# Editing a minibinder against Streptococcus YaaA

The target was the S4 domain-containing protein YaaA from Streptococcus.

Target sequence: MNYKLFDEFITLQALFKELGIIHSGGAIKTFLLENQVVVNDEPEARRGRKLRVGDEIKVIGTEDVITILQPSPEEIKEHQADKLEKERVAQLVKKLNQEQKKHSKTKKEENKRKPIRFPGT

Starting minibinder: NLNRFPRRKLIRELRQLIATLRNLLRILRRAGGGQARMVRDLIRSVIRFIRKVMRQIREVEEEMNQ

All structures and binding outcomes described here were predicted by computation, and none was measured in an experiment.

## Variant 1: p.Lys52Ala

Lys52, in the binder's second helix, formed salt bridges with target Glu78 and Asp82. With alanine in its place, the design ranked about the same, and the starting sequence remained the baseline.

Ala52 made no steady contact, and the binder shifted, bringing its Leu2 against target Glu75 and its Asn3 against target Tyr3 and Lys4. These contacts may have offset the loss, or the salt bridges may have contributed little.

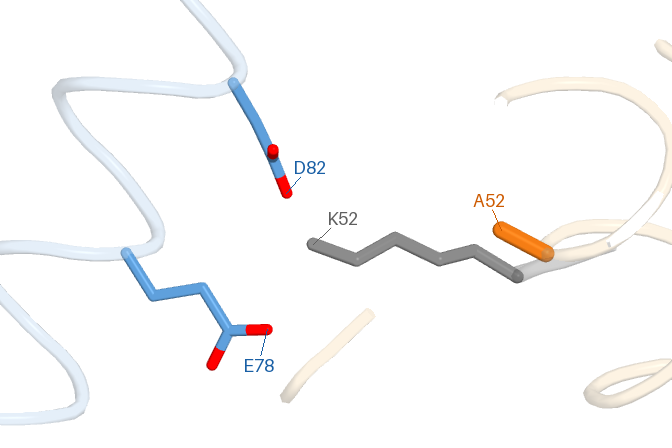
The p.Lys52Ala edit, with the old side chain in gray, the new one in orange, and target Glu78 and Asp82 in blue. Only one of the repeated predictions is pictured each time, with dashes for its possible hydrogen bonds; the text counts only contacts that most of the models share.

## Variant 2: p.Arg4Ala

Arg4, early in the binder's first helix, had no steady partner on the target. Predicted affinity was higher with alanine, and the edit entered the baseline.

Ala4 had no partner either, but binder Leu2 now rested against target Ile66, and binder Lys9 against target Gly20. The benefit was probably indirect: removing a long, charged side chain may have let its neighbors settle.

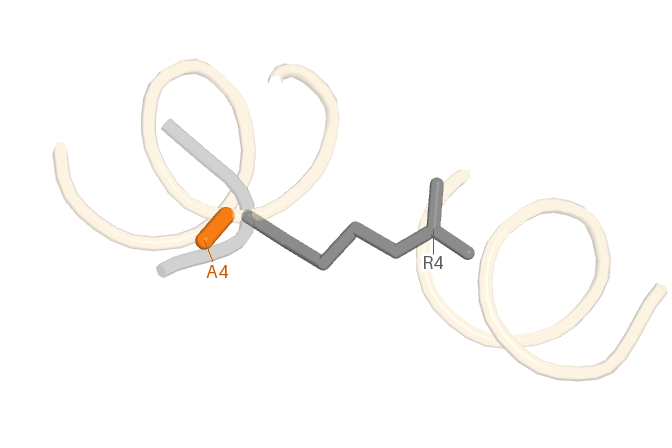
The p.Arg4Ala edit, with no target residue near enough to be drawn.

## Variant 3: p.Gln35Lys

In the second helix, binder Gln35 lay against target Leu96 and hydrogen-bonded to target Glu99. Lysine left the ranking essentially unchanged and was not kept.

Lys35 formed a salt bridge with Glu99 but gave up the leucine contact. An exposed charge pair competes with water, so this may have been an even trade.

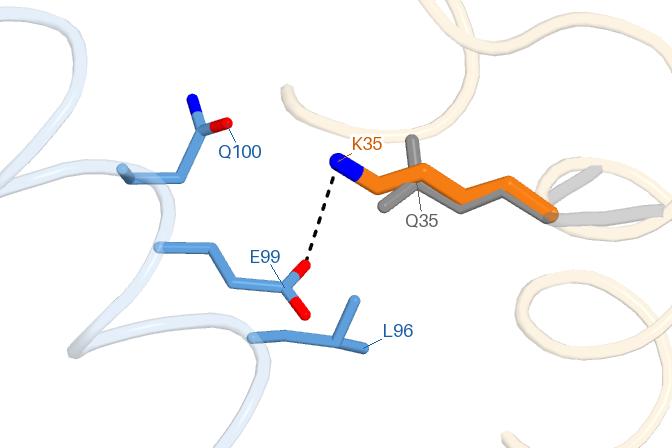
The p.Gln35Lys edit beside target Leu96, Glu99 and Gln100.

## Variant 4: p.Leu2Phe and p.Asn23Arg

Binder Leu2 nestled among target Val59, Thr62, Asp64 and Ile66, with a backbone hydrogen bond to Asp64. Farther along the first helix, Asn23 hydrogen-bonded to target Asn97. Substituting phenylalanine and arginine, respectively, was expected to hurt binding, so the baseline stood.

Phe2 kept most of leucine's partners, losing Thr62 and adding target Met1 and Ile21, while Arg23 only grazed Asn97. Binder Ile27 moved from target Gln100 to Leu96. Either the missing hydrogen bond or the bulkier ring could have been responsible.

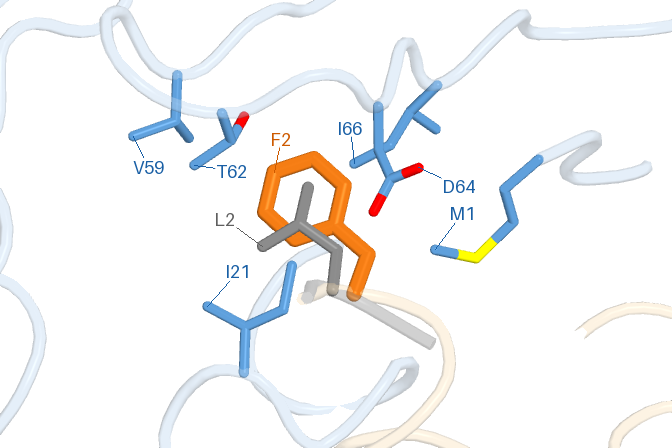
The p.Leu2Phe edit among target Met1, Ile21, Val59, Thr62, Asp64 and Ile66.

## Variant 5: p.Asn3Tyr and p.Thr20Val

Both first-helix residues made only marginal contact, Asn3 with target Met1 and Asp64, and Thr20 with target Val93. The variant carrying tyrosine and valine ranked better and became the baseline.

Tyr3 packed against Met1 and Asp64 and hydrogen-bonded to the Met1 backbone, while Val20 met target Ile116. Binder Gln16 and Leu17 also gained contact with target Pro119. A broad ring and a nonpolar replacement for threonine plausibly buried more surface, although neither edit could be credited separately.

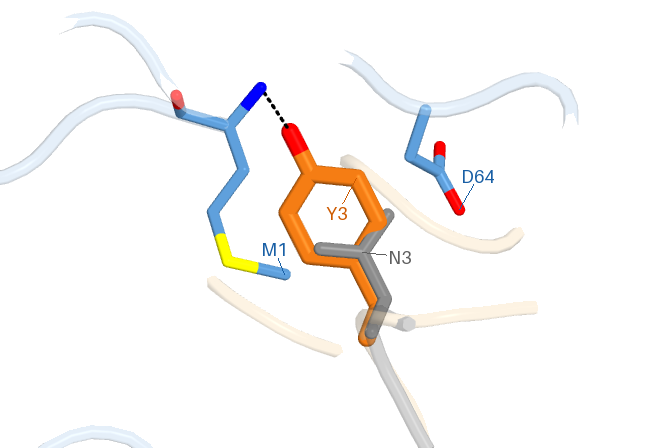
The p.Asn3Tyr edit next to target Met1 and Asp64.

## Variant 6: p.Asn23Leu

Binder Asn23 now touched target Ile116 as well as hydrogen-bonding to target Asn97. Changing it to leucine made no clear difference to predicted affinity, and asparagine stayed.

Leu23 leaned on Asn97 without the hydrogen bond. Binder Val20 left Ile116 and joined binder Leu24 against target Val93, while some second-helix contacts disappeared. New nonpolar packing may have balanced these losses.

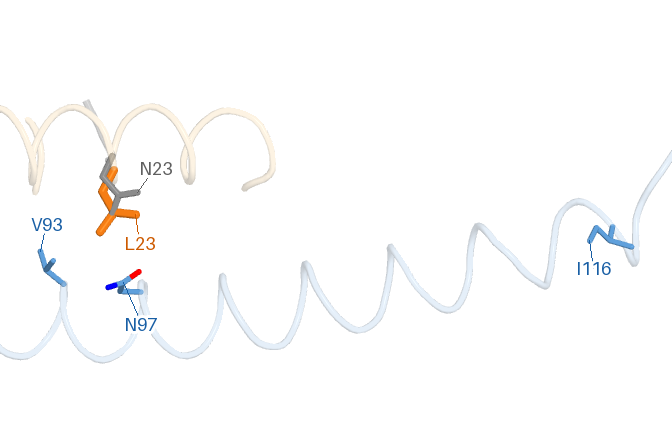
The p.Asn23Leu edit with target Val93, Asn97 and Ile116.

## Variant 7: p.Glu13Met and p.Met38Val

Glu13, in the binder's first helix, only brushed target Pro119, whereas Met38, in the second, lay across target Leu92 and Leu96. With methionine at 13 and valine at 38, the design ranked far worse and was dropped.

The complex could not be modelled reliably, so the new contacts were unknown. Valine is shorter than methionine and less comfortable in a helix, and may have failed to reach the leucines, but the edit at 13 could also have mattered.

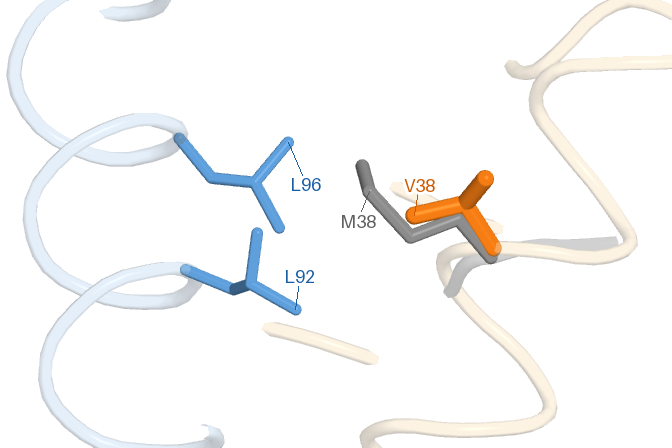
The p.Met38Val edit, overlaid on the earlier design's pose, near target Leu92 and Leu96.

## Variant 8: p.Phe5Val and p.Val46Thr

Binder Phe5 covered Gly20 and Ile21 in a target loop, and second-helix Val46 sat just within reach of target Val89 and Phe118. Replacing them with valine and threonine lowered predicted affinity, and neither edit was retained.

Val5 merely skimmed target Glu18 and Leu19, and Thr46 remained marginal. Binder Leu2 lost target Thr62, and binder Lys9 lost Gly20. A looser fit at the loop was one plausible cause, and a polar hydroxyl near nonpolar residues at 46 was another.

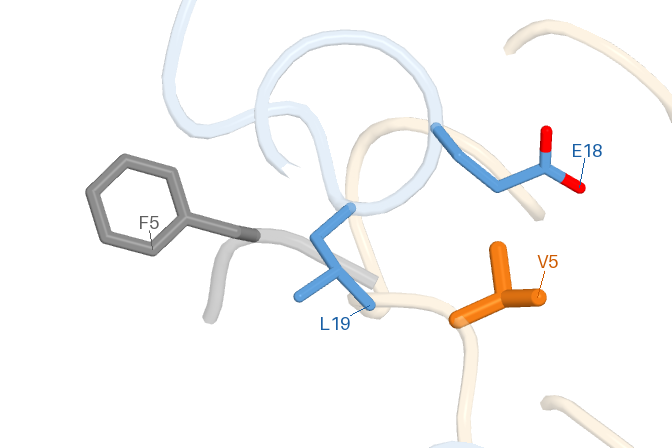
The p.Phe5Val edit near target Glu18 and Leu19, with the old binder superimposed on the new pose.

## Variant 9: p.Phe49Lys

The ring of Phe49, in the binder's second helix, packed against target Asp82, Glu85, Lys86 and Phe118. Lysine here was expected to hurt binding greatly, and the baseline kept phenylalanine.

No dependable bound arrangement emerged. Although nearby acidic residues might seem to invite lysine, charged side chains also have nonpolar stems. Together with Phe118, these probably formed a surface suited to a hydrophobic ring.

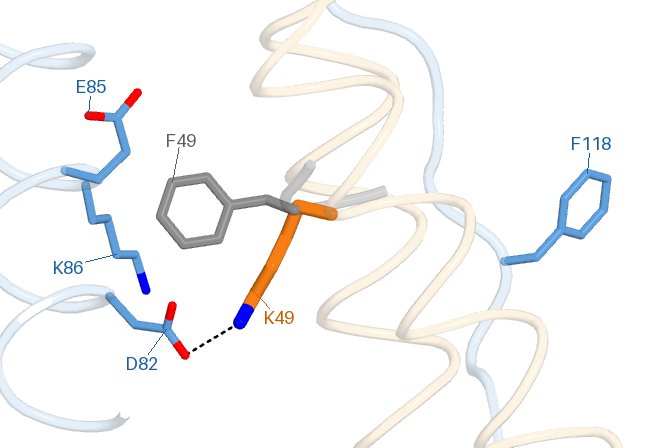
The p.Phe49Lys edit with target Asp82, Glu85, Lys86 and Phe118.

## Variant 10: p.Asn1His and p.Phe49Tyr

Histidine replaced the binder's terminal Asn1, which lightly touched target Asp64, and tyrosine replaced Phe49 in its seat between the target helix and Phe118. Predicted affinity was much lower, so both edits were discarded.

His1 had no steady contact, and Tyr49 retained only target Glu85. Binder Leu2, Val20 and Asn23 also lost contacts. The added hydroxyl may have been hard to accommodate in a snug site, consistent with the lysine result, though histidine's share was unresolved.

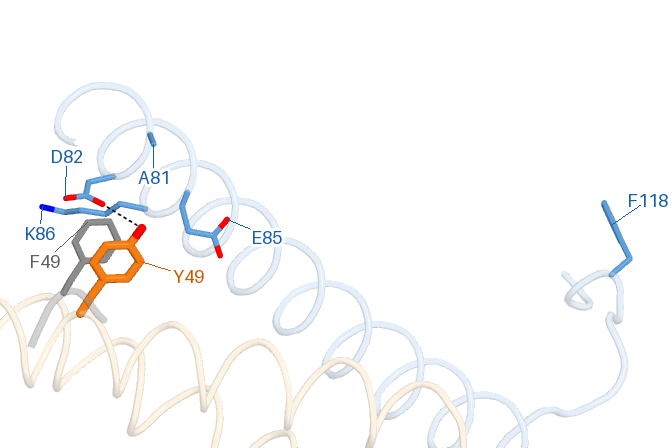
The p.Phe49Tyr edit among target Ala81, Asp82, Glu85, Lys86 and Phe118.

## Variant 11: p.Leu2Ser and p.Phe5Val

Binder Leu2 contacted target Thr62, Asp64 and Ile66, while Phe5 lay over target Gly20 and Ile21. The combination of serine and valine ranked far below the baseline and was set aside.

Ser2 was left with a glancing contact to target Leu19, and Val5 touched Gly20. Binder Tyr3 and Lys9 lost their hydrogen bonds to the target backbone. Small, polar serine probably could not anchor this end of the helix, but its effect was not separated from valine's.

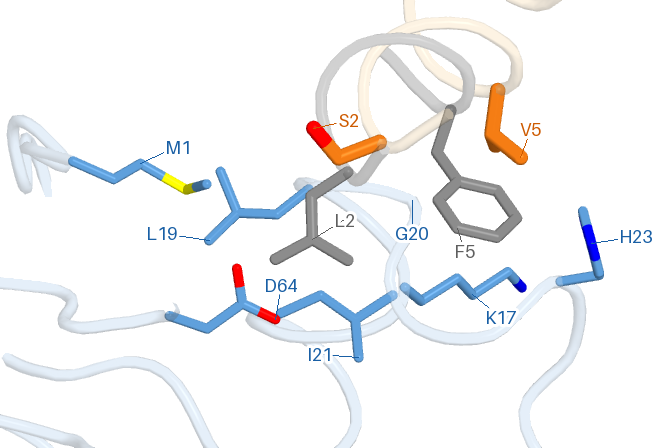
The p.Leu2Ser and p.Phe5Val edits near target Met1, Leu19, Gly20, Ile21 and Asp64.

## Variant 12: p.Phe5Pro and p.Pro6Leu

Proline replaced binder Phe5, the partner of target Gly20 and Ile21, and leucine replaced binder Pro6, which rested on target Met1 and Leu19. Together the edits were expected to help binding, and both were carried forward.

Pro5 kept the Ile21 contact, and Leu6 both packed against Leu19 and formed a backbone-to-backbone hydrogen bond with it. Binder Leu2 gained Met1 and Ile21, although binder Tyr3 lost its hydrogen bond. Proline lacks a backbone NH, so moving it one position earlier may have freed a donor at 6. The individual contributions remained unknown.

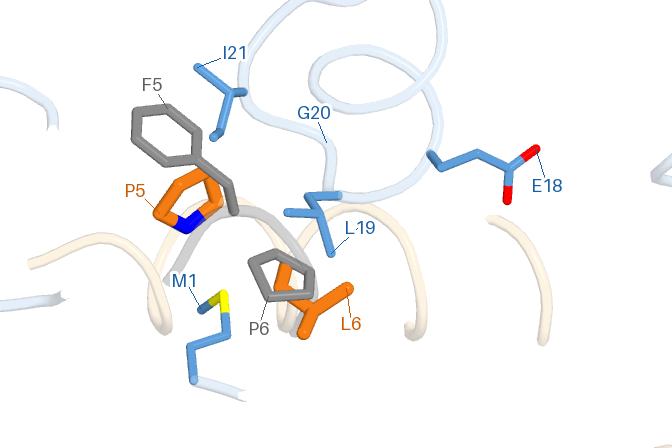
The p.Phe5Pro and p.Pro6Leu edits beside target Met1, Glu18, Leu19, Gly20 and Ile21.

## Variant 13: p.Gln35Lys and p.Asn65Ala

In this baseline, binder Gln35 scarcely reached target Leu96 and Glu99, and Asn65, at the end of the second helix, had no steady partner. Lysine and alanine at these positions produced a similar ranking and were not adopted.

Lys35 again paired with Glu99, while Ala65 stayed off the interface. The salt bridge apparently added little.

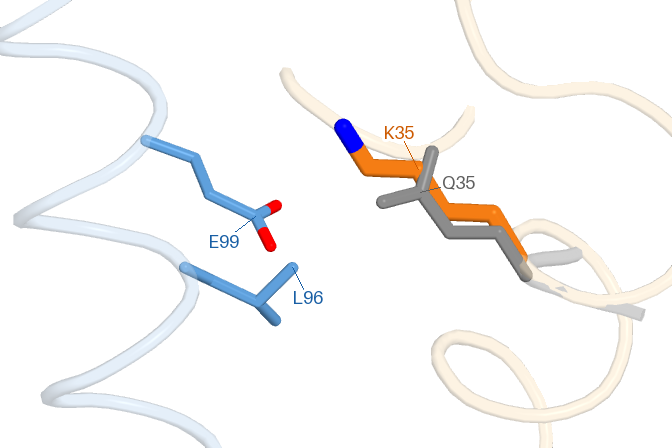
The p.Gln35Lys edit facing target Leu96 and Glu99.

## Variant 14: p.Gln35Lys and p.Glu59Asp

The same lysine edit, near target Leu96 and Glu99, was combined with shortening binder Glu59, a second-helix residue without stable target contacts. Predicted affinity hardly moved, and the baseline was unchanged.

The bridge to Glu99 reappeared, and Asp59 found no partner. Even a consistently modelled interaction, it seemed, could bring no net gain.

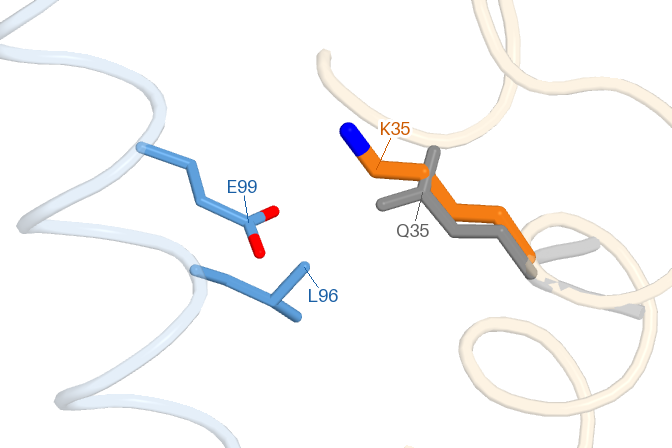
Target Leu96 and Glu99 alongside the p.Gln35Lys edit.

## Variant 15: p.Asp41Thr

Asp41, in the binder's second helix, formed a salt bridge with target Arg88. The threonine variant ranked worse, so aspartate remained.

Uncharged Thr41 made only faint contact with the arginine. With no other edit present, losing the charge pair was the likeliest explanation, suggesting that this bridge mattered more than those at binder positions 35 and 52.

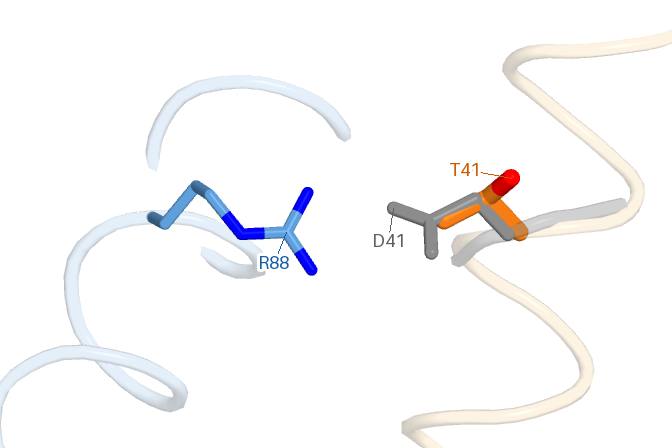
The p.Asp41Thr edit opposite target Arg88.

## Variant 16: p.Gln16Phe and p.Val39Gln

Gln16, in the binder's first helix, touched target Pro119, and Val39, in the second, touched target Leu96. Predicted affinity fell with phenylalanine and glutamine in their places, and the baseline held.

Neither new residue made steady contact. Binder Met38 also lost Leu96, and binder Asp41 lost its bridge to target Arg88. Polar glutamine may have unsettled the second helix's packing, or the rigid ring may have fitted poorly at 16.

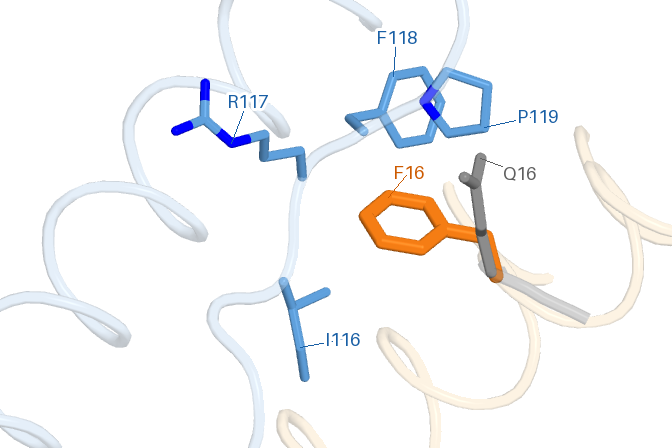
The p.Gln16Phe edit near target Ile116, Arg117, Phe118 and Pro119.

## Variant 17: p.Asn1Ser and p.Leu17Asp

Binder Asn1 grazed target Asp64, while first-helix Leu17 lay against target Phe118 and Pro119. With serine and aspartate substituted, the design ranked roughly level with the baseline and did not replace it.

Ser1 remained marginal, and Asp17 kept Phe118 but lost Pro119. Binder Phe49 exchanged target Asp82 for Val89. The contacts did not explain why a charge was tolerated in place of leucine.

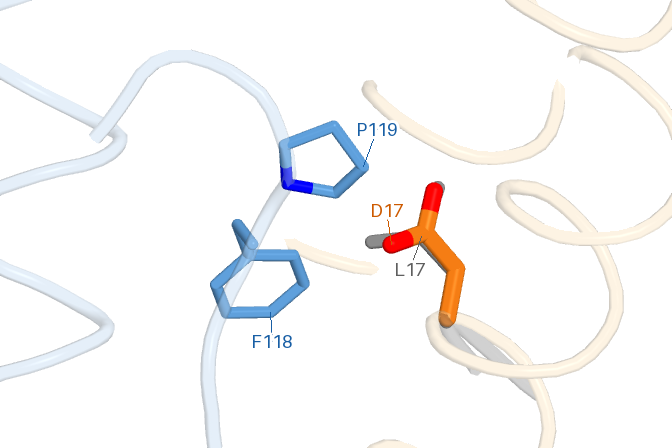
The p.Leu17Asp edit beside target Phe118 and Pro119.

## The final design and what the predictions favored

The best design was variant 12, carrying p.Asn3Tyr, p.Arg4Ala, p.Phe5Pro, p.Pro6Leu and p.Thr20Val. It ranked far better than the start, and its interface was predicted with confidence.

Final sequence: NLYAPLRRKLIRELRQLIAVLRNLLRILRRAGGGQARMVRDLIRSVIRFIRKVMRQIREVEEEMNQ

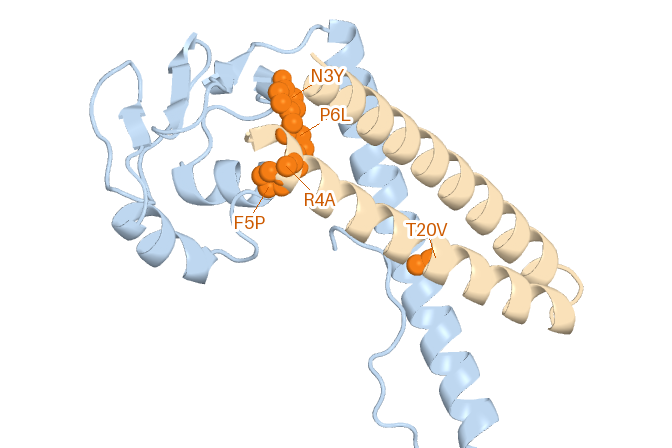
The final complex, with the target in pale blue, the binder in pale orange, and side chains that differ from the start as orange spheres.

At the start of the binder's first helix, the predictions favored close packing and backbone hydrogen bonds. Leu2 sat among target Met1, Ile21, Thr62, Asp64 and Ile66, followed by aromatic Tyr3 and small Ala4. Pro5 touched target Ile21, while Leu6 and Lys9 bonded to the backbone of target Leu19 and Glu18. Farther along, binder positions 17 and 23 tolerated quite different chemistry.

On the second helix, the clearest preferences were phenylalanine at 49 and an acidic residue at 41, facing target Arg88. Nonpolar Met38, Val39 and Leu42 covered target Val89, Leu92 and Leu96, though none was edited alone. Positive charge at binder positions 35 and 52 appeared optional.

The predictions argued against lysine at 49 and threonine at 41. Paired edits suggested, less firmly, also avoiding tyrosine at 49, serine or phenylalanine at 2, valine at 5 or 38, and glutamine at 39.